# Nanobody mutations against ribosomal protein bS6

The target is small ribosomal subunit protein bS6 from Candidatus Omnitrophota.

Target sequence: MKKYEAMFIVRPDLKEEDKNAVLKGIKDQVVKHQGTVTQDQVWAERRKLAYDLFPIGGGTRYKEGLYYLVNFDVDPLVVNTLKSAYGLNENILRYIILKIDEKKAA

Starting nanobody, numbered sequentially: QVQLQESGGGLVQPGGSLRLSCAASGFTLYDRFLRWYRQAPGEEREFVAFIFSVVGYTNYADSVKGRFTISRDNGKNTLYLQMNSLKPEDTAVYFCVAIDWDATESWGQGTQVTVSS

Predicted structure:
């Protein structure tokens, strides 16, 4: 198990129920692969993007997004599976998963 | 041409302080994932601190919490690491890293910090 932090940009134009389902789905992917979500937080509901984003598969151009942070522990071998699942989600405009490296014990 | 240049390293006594700077040219640090790493001789590179200033998120390695502060200056395109209460085990080459959303990394050349009596 290694520690990760992930940032997601989600469509800002979802109804509250659909937004909650997307955020839950992000966490459920971690749990589905025997990971543990240690923290999650919406950092912005609708924040201007540095550049326009398009959903995977094309469509509407977005100038704003919802920023969602998730910290989780997962087996490193699962990370590419998580990336594949998130990359197929049309409601996730962008994501990044970053490993938190810790110093090894001497 | 994307470049990061660290500065502010040096020799300091235990308990002392240093402020590291990382100046970016050829790109803006806004909307980048910014980290400090360090590497001592014969050891693996280790995470020190992280900032994503679009939303004000910061995170620190346990070994530096309460002693180090990562920050970014508005308008100067510069990342900082304030290091207080320095210990000999903080001796390392310190690198700044900017990470794009596509996980592309831009690394500085590093600045040496030596904590010794």
């Amino acid at each position: 198990m290694k520690k990760y932090e992930a940032m997601f940009i989600v469509r800002p134009d979802l109804k509250e129920e659909d937004k909650n389902a997307v955020l839950k789905g992000i966490k459920d992917q971690v749990v589905k692969h025997q990971g543990t979500v240690t923290q999650d937080q919406v950092w912005a509901e609708r924040r201007k993007l540095a550049y326009d984003l398009f959903p995977i598969g094309g469509g509407t151009r977005y100038k704003e997004g919802l920023y969602y942070l998730v910290n989780f522990d997962v087996d490193p071998l699962v990370v590419n599976t998580l990336k594949s699942a998130y990359g197929l989600n049309e409601n996730i405009l962008r994501y990044i998963i970053l490993k938190i490296d810790e110093k090894k014990a001497a | 041409q994307v470049q990061l240049q660290e500065s502010g390293g040096g020799l300091v006594q235990p308990g002392g302080s240093l402020r590291l700077s990382c100046a970016a040219s050829g790109f803006t640090l806004y909307d980048r994932f910014l980290r400090w790493y360090r590497q001592a001789p014969g050891e693996e590179r280790e995470f020190v601190a992280f900032i994503f200033s679009v939303v004000g998120y910061t995170n620190y390695a346990d070994s530096v919490k309460g002693r180090f502060t990562i920050s970014r200056d508005n308008g100067k395109n510069t990342l900082y690491l304030q290091m207080n209460s320095l210990k000999p085990e903080d001796t390392a080459v310190y690198f700044c890293v900017a990470i794009d959303w596509d996980a592309t990394e831009s690394w500085g050349q590093g600045t040496q910090v030596t904590v010794s009596s």

All structures and effects on binding described here are computed, and none has been tested by experiment.

## 1. S53T

S53, in the nanobody's CDR2, has no stable contact with the target. With threonine here, predicted affinity is essentially unchanged. T53 makes no stable contact either, so its extra methyl group probably has nothing to act on, although nanobody F47 gains a backbone hydrogen bond with target D101. The starting sequence remains the best design so far.

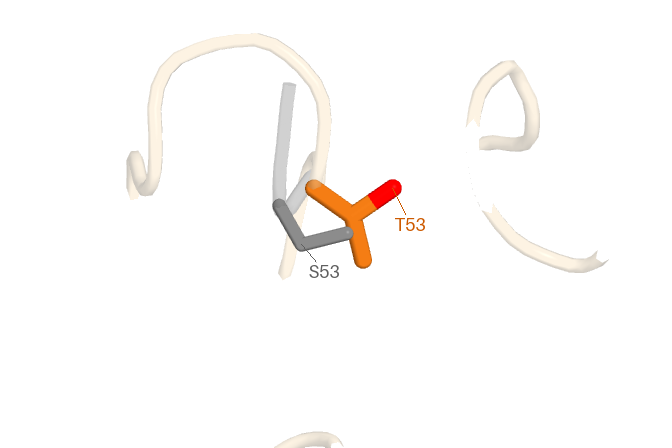
S53T, with no target residue near enough to draw; close-ups show the old side chain in gray, the new one in orange and target residues in blue. Each close-up shows one of several predicted models, with close polar atoms joined by dashes; the text counts only contacts that most of the models share.

## 2. G56D and T104I

Neither G56 in CDR2 nor T104 in CDR3 touches the target consistently. Mutating both leaves predicted affinity about the same. D56 only grazes target W43 and I104 stays out of contact, which suggests that both positions are peripheral. Neither mutation is kept.

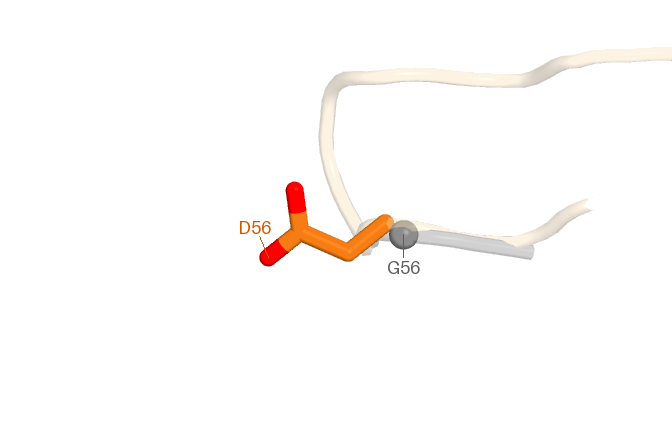
G56D, with no target residue near enough to draw.

## 3. F52D and Y57S

In CDR2, F52 rests against target M7 and Y67, while Y57 lies against target E5, W43 and L69 and hydrogen-bonds to E5. Predicted affinity is far lower for the double mutant, and the model finds no reliable binding arrangement. Exchanging aromatic rings for small polar groups plausibly strips away nonpolar packing, though the two effects cannot be separated. The starting sequence is retained.

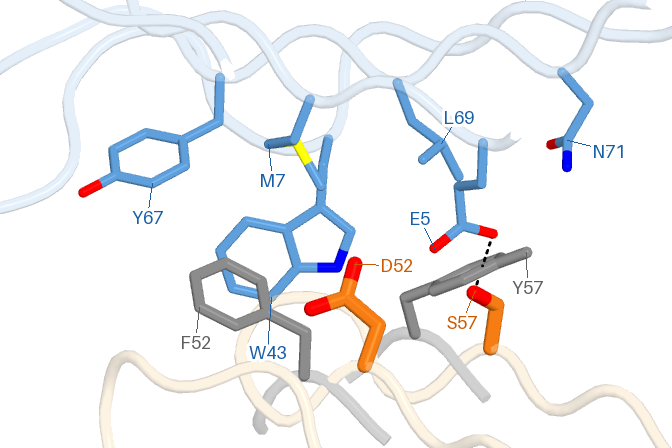
F52D and Y57S with target E5, M7, W43, Y67, L69 and N71.

## 4. D31E and N59L

D31 in CDR1 contacts target A50, and N59 in CDR2 brushes target E5 and I100. Together the mutations make little difference to predicted affinity. The longer E31 keeps its contact with target A50 and adds a hydrogen bond to that residue's backbone, while L59 remains marginal. The added bond brings no evident net benefit, and the pair is set aside.

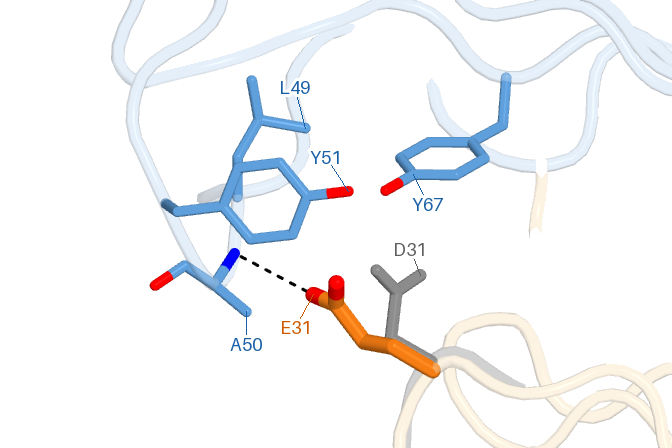
D31E with target L49, A50, Y51 and Y67.

## 5. N59V and W101P

N59 has only glancing contact with target E5 and I100, whereas W101 in CDR3 spreads across target M7, I9, R94, Y95 and I96. This design has much lower predicted affinity and cannot be placed on the target with confidence. Loss of the broad indole ring is the likelier cause, perhaps compounded by proline's backbone constraint, but N59V may contribute. Both mutations are dropped.

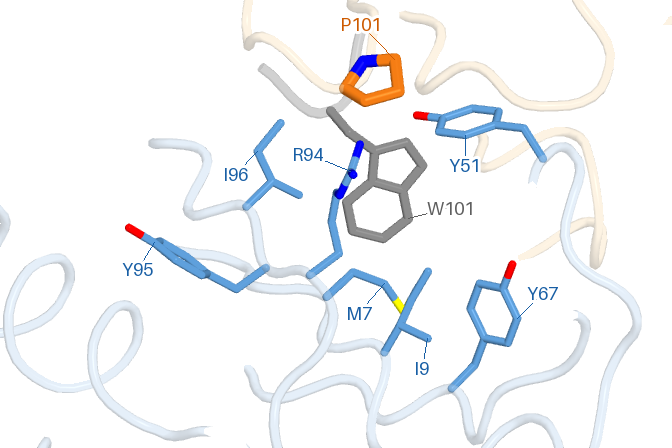
W101P, overlaid on the earlier design's pose, with target M7, I9, R94, Y95 and I96.

## 6. F50S

F50 in CDR2 sits against target E5 and L98. Serine makes predicted affinity far higher. S50 hydrogen-bonds to target E5, and in this design nanobody R35 forms a salt bridge with the same glutamate. A small hydroxyl group probably suits the carboxylate better than a phenyl ring and leaves room for the arginine. The F50S variant becomes the best design so far.

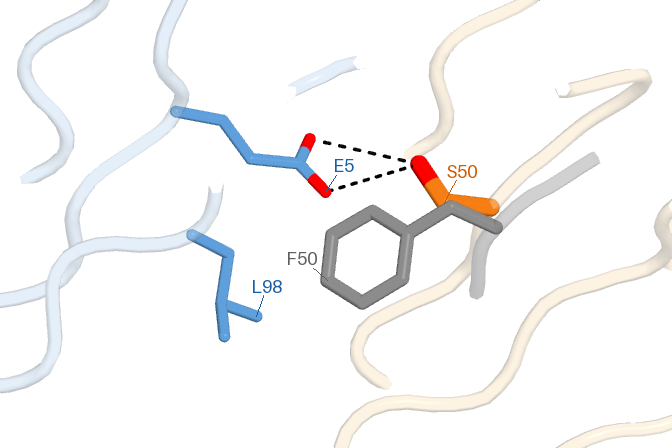
F50S with target E5 and L98.

## 7. Y57P

In the F50S design, Y57 hydrogen-bonds to target E5 and N71 and lies against E5, W43 and L69. Predicted affinity is lower with proline. P57 still meets target W43 and L69 but has no hydroxyl for hydrogen bonding, and nanobody V54 loses its backbone bond to target R47. Nonpolar contact alone appears to be an incomplete substitute, so Y57 stays.

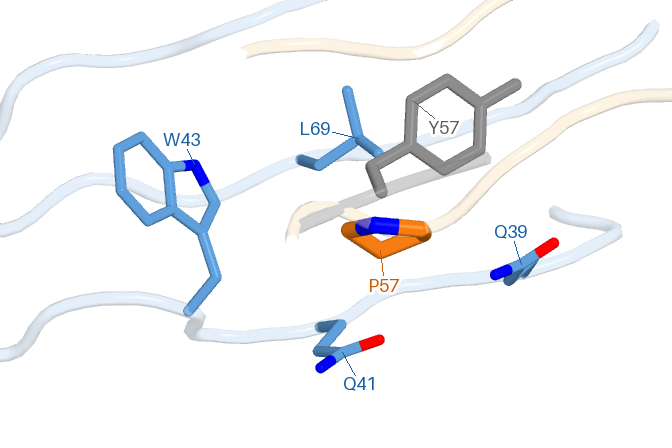
Y57P with target Q39, Q41, W43 and L69, the old binder overlaid on the new pose.

## 8. S50F and G56D

S50 hydrogen-bonds to target E5, and G56 skims target W43. The combination gives far lower predicted affinity than the best design so far. F50 presses against target E5 without a hydrogen bond, the salt bridge from nanobody R35 disappears, and D56 remains marginal. Since G56D was tolerated in design 2, the returning phenylalanine is probably responsible. Neither mutation is adopted.

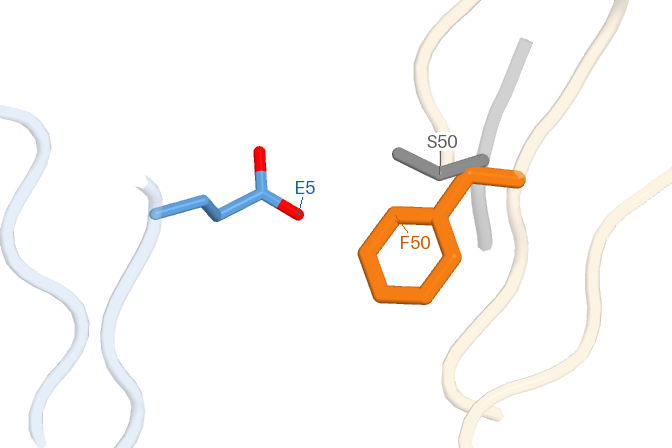
S50F with target E5.

## 9. D31E

D31, which contacts target A50, is now mutated alone in the F50S background. Predicted affinity is lower. E31 hydrogen-bonds to target Y67, but nanobody V54 and V55 lose their packing on that ring. Nanobody Y57 also loses its bond to target E5, while N59 gains bonds to target E5 and N71. The longer side chain may unsettle CDR2 in this background, a cost not evident alongside F50 and L59 in design 4. D31 is retained.

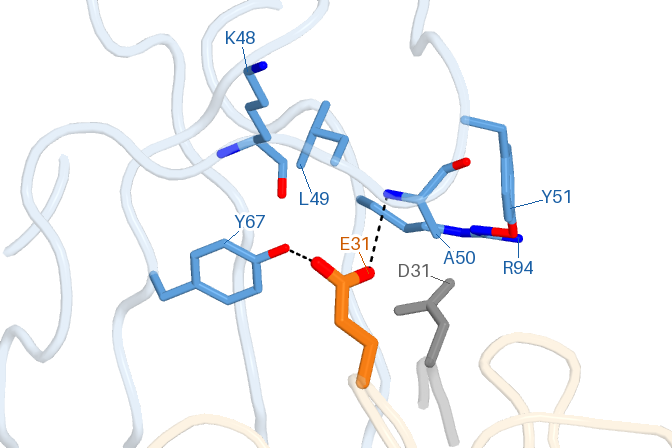
D31E with target K48, L49, A50, Y51, Y67 and R94.

## 10. F52V and V55A

These CDR2 residues flank target Y67, with F52 also touching target M7 and V55 touching target W43. The paired mutations yield much lower predicted affinity. V52 contacts target M7 and L69, and A55 keeps W43, but neither reaches Y67. Hydrogen bonds from nanobody V54 and Y57 are lost as others form elsewhere. The smaller side chains seem to underfill this patch, and the F50S design stands.

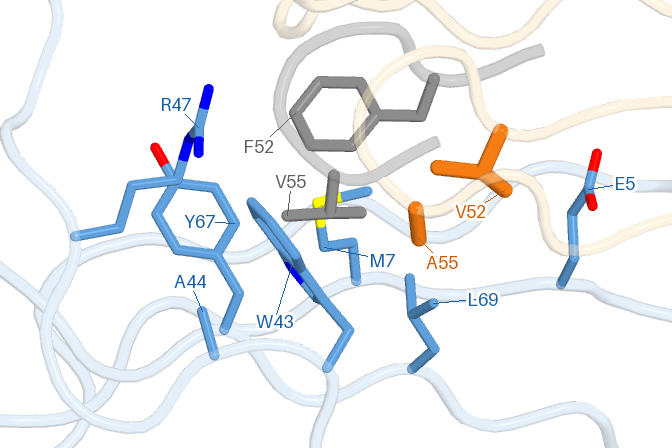
F52V and V55A with target M7, W43, Y67 and L69.

## 11. D31I and F33S

In CDR1, D31 touches target A50, and F33 covers nonpolar strand residues of the target, including M7, I96 and L98. Predicted affinity is far lower, and no dependable complex emerges. Serine is unlikely to replace the ring's hydrophobic packing, and isoleucine removes a polar group, so either mutation could contribute. Both are discarded.

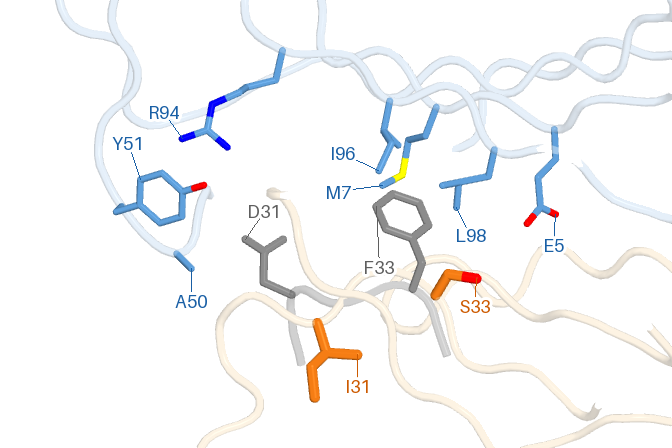
D31I and F33S with target M7, A50, Y51, I96 and L98.

## 12. V54A and D100N

V54 in CDR2 contacts target Y67 and makes a backbone hydrogen bond to target R47, while D100 in CDR3 grazes target I96. For this pair, predicted affinity is higher. Both positions keep their contacts, and the gains appear in CDR1: Y30 hydrogen-bonds to the backbone of target K48, and D31 to target Y67 and the backbone of target A50. A smaller residue at 54 or the loss of charge at 100 may let CDR1 settle, but neither is tested alone. Both join F50S in the best design so far, the basis for the next design.

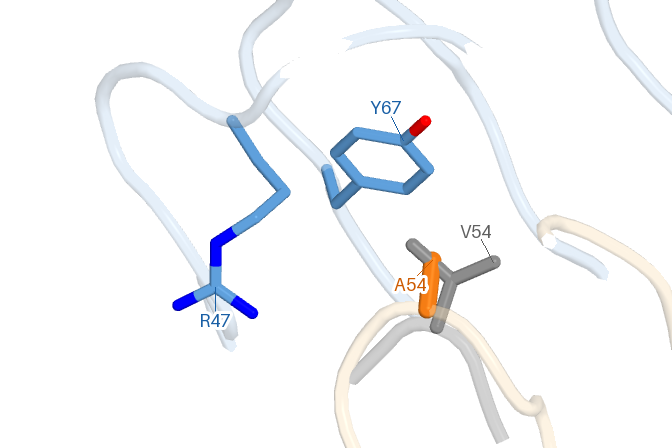
V54A with target R47 and Y67.

## 13. F52Y

F52 lies against target M7 and Y67. Adding a hydroxyl to its ring makes predicted affinity much lower. Y52 touches the same residues, but the newly gained hydrogen bonds from nanobody Y30 and D31 are lost. The site may lack room for the hydroxyl, forcing a shift that reaches CDR1. Phenylalanine is kept.

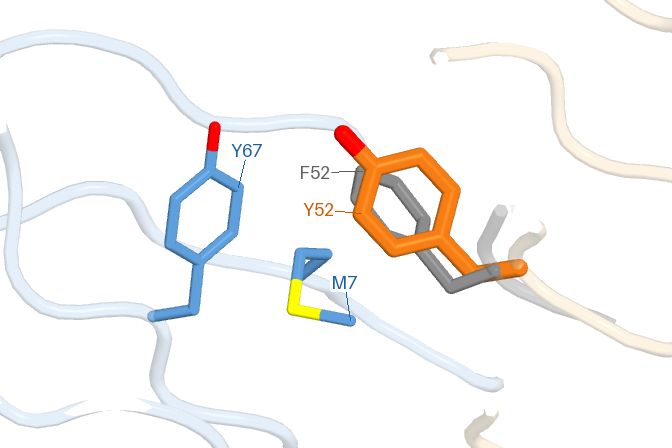
F52Y with target M7 and Y67.

## 14. T28F and W101V

T28 in CDR1 brushes target Y51, and W101 covers target M7, I9, R94, Y95 and I96. The resulting predicted affinity is far lower. F28 finds no stable partner, V101 only grazes target R94 and I96, and nanobody Y30 and D31 lose their bonds to the target backbone. Together with design 5, this points to a need for a large ring at 101, although neither design isolates it. Design 12 is retained.

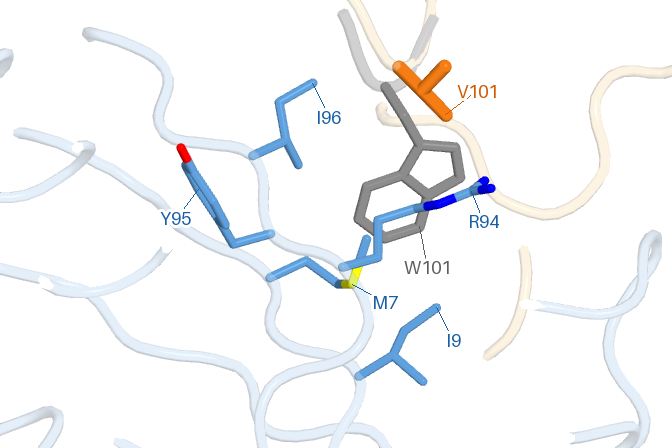
W101V with target M7, I9, R94, Y95 and I96.

## 15. Y57T and N59G

Y57 hydrogen-bonds to target E5 and N71 and rests on W43 and L69, while N59 lightly touches target E5 and I100. Mutating both leads to much lower predicted affinity. T57 reaches only target W43, and G59 makes no stable contact. Nanobody D31 trades its hydrogen bonds for a salt bridge with target R94. Threonine is probably too short to stand in for tyrosine, and glycine may add to the loss. The pair is not kept.

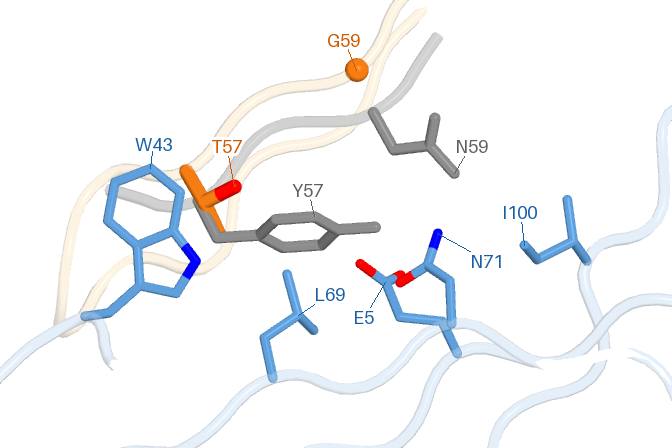
Y57T and N59G with target E5, W43, L69, N71 and I100.

## 16. F33L

In the best design so far, F33 spans target E5, A6, M7, I96 and L98. With leucine, predicted affinity is far lower. L33 no longer reaches target A6 or I96, and nearby nanobody D31 and R35 also lose contacts. Hydrophobicity alone seems insufficient here, with the breadth of the flat ring likely to matter. F33 stays.

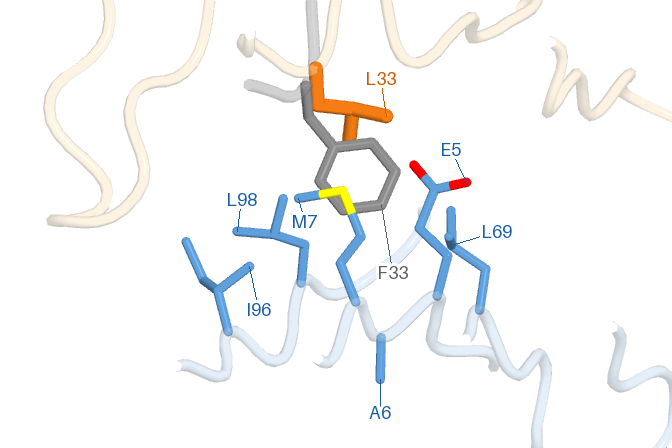
F33L with target E5, A6, M7, L69, I96 and L98.

## 17. V55Y

V55 nestles against target W43 and Y67. The tyrosine variant has much lower predicted affinity. Y55 makes no stable target contact, and nanobody Y30 and D31 lose their bonds to the target backbone, although Y30 gains one to target R47. The ring is probably too large for the space valine occupies, and the mutation is dropped.

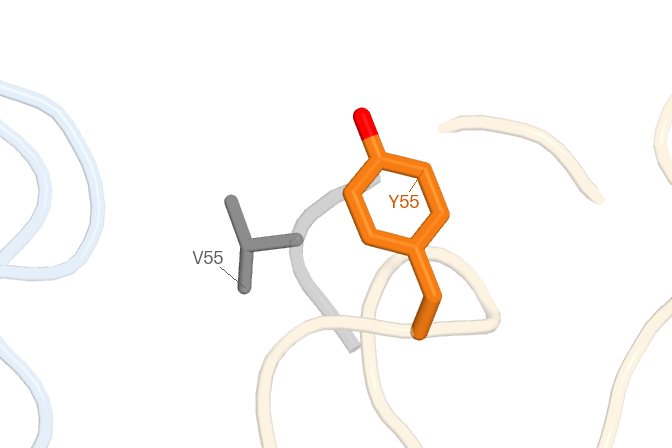
V55Y, with the old binder overlaid on the new pose and no target residue near enough to draw.

## 18. S50F and A54P

S50 hydrogen-bonds to target E5, while A54 touches target Y67 and bonds through its backbone to target R47. Predicted affinity for this combination is far lower. P54 preserves both contacts, but F50 cannot hydrogen-bond to the glutamate, and nanobody D31 loses its bonds to target A50 and Y67. Design 6 suggests that S50F could explain much of the loss, leaving proline's share uncertain. Neither is carried forward.

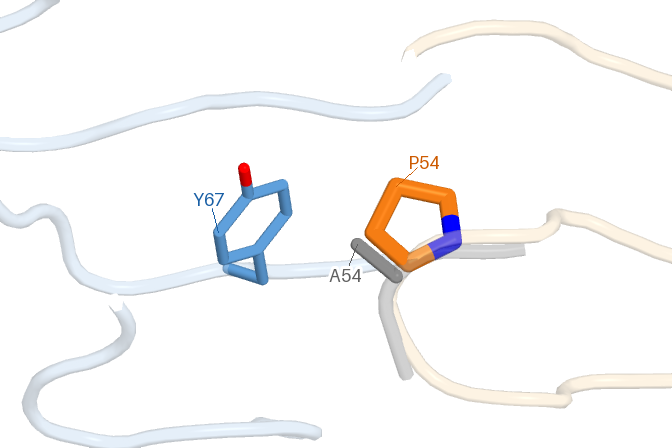
A54P with target Y67.

## 19. A103F

A103 in CDR3 makes only slight contact with target I96. Phenylalanine gives much lower predicted affinity. F103 packs against target K83, Y95, I96 and I97, but nanobody Y30 and D31 lose their hydrogen bonds to target K48, A50 and Y67. The bulky ring may tilt the nanobody, gaining surface at one edge at the expense of the other. A103 is retained.

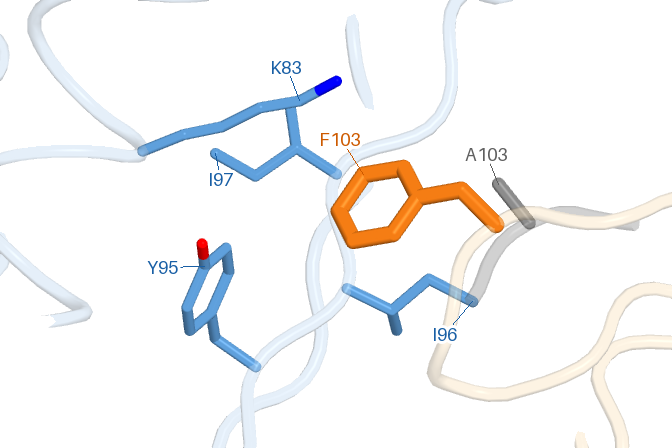
A103F with target K83, Y95, I96 and I97.

## The final design and what the target favors

Design 12, carrying F50S, V54A and D100N, is the best overall. Its modeled interface is confident, and its predicted affinity is far higher than that of the starting nanobody.

Final sequence: QVQLQESGGGLVQPGGSLRLSCAASGFTLYDRFLRWYRQAPGEEREFVASIFSAVGYTNYADSVKGRFTISRDNGKNTLYLQMNSLKPEDTAVYFCVAINWDATESWGQGTQVTVSS

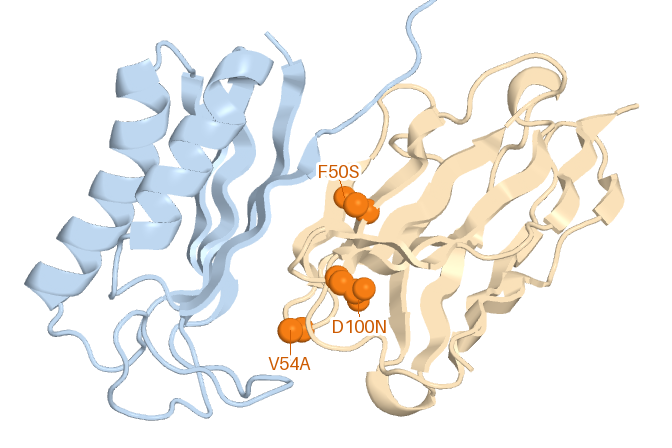
The final complex, with the target in pale blue, the nanobody in pale orange and side chains that differ from the start as orange spheres.

The predictions favor aromatic side chains over the target's strand surface around M7, I9, I96 and L98, supplied by nanobody F33, F52 and, on less direct evidence, W101. Fit matters, since neither leucine at 33 nor tyrosine at 52 substitutes. Target E5 favors polar partners: a small serine at nanobody position 50, a salt bridge from R35, and the hydroxyl of Y57, whose ring also covers target W43 and L69.

Near target W43 and Y67, the models favor compact valine at nanobody position 55, with alanine at 54 supported only in combination with N100. Nanobody Y30 and the short D31 secure the target's K48–A50 loop through hydrogen bonds to its backbone.

The changes to avoid, according to the predictions, are shrinking the central aromatic residues and placing bulky rings at nanobody positions 50, 55 or 103. Added contacts appear to offer little when they displace the CDR1 hydrogen bonds.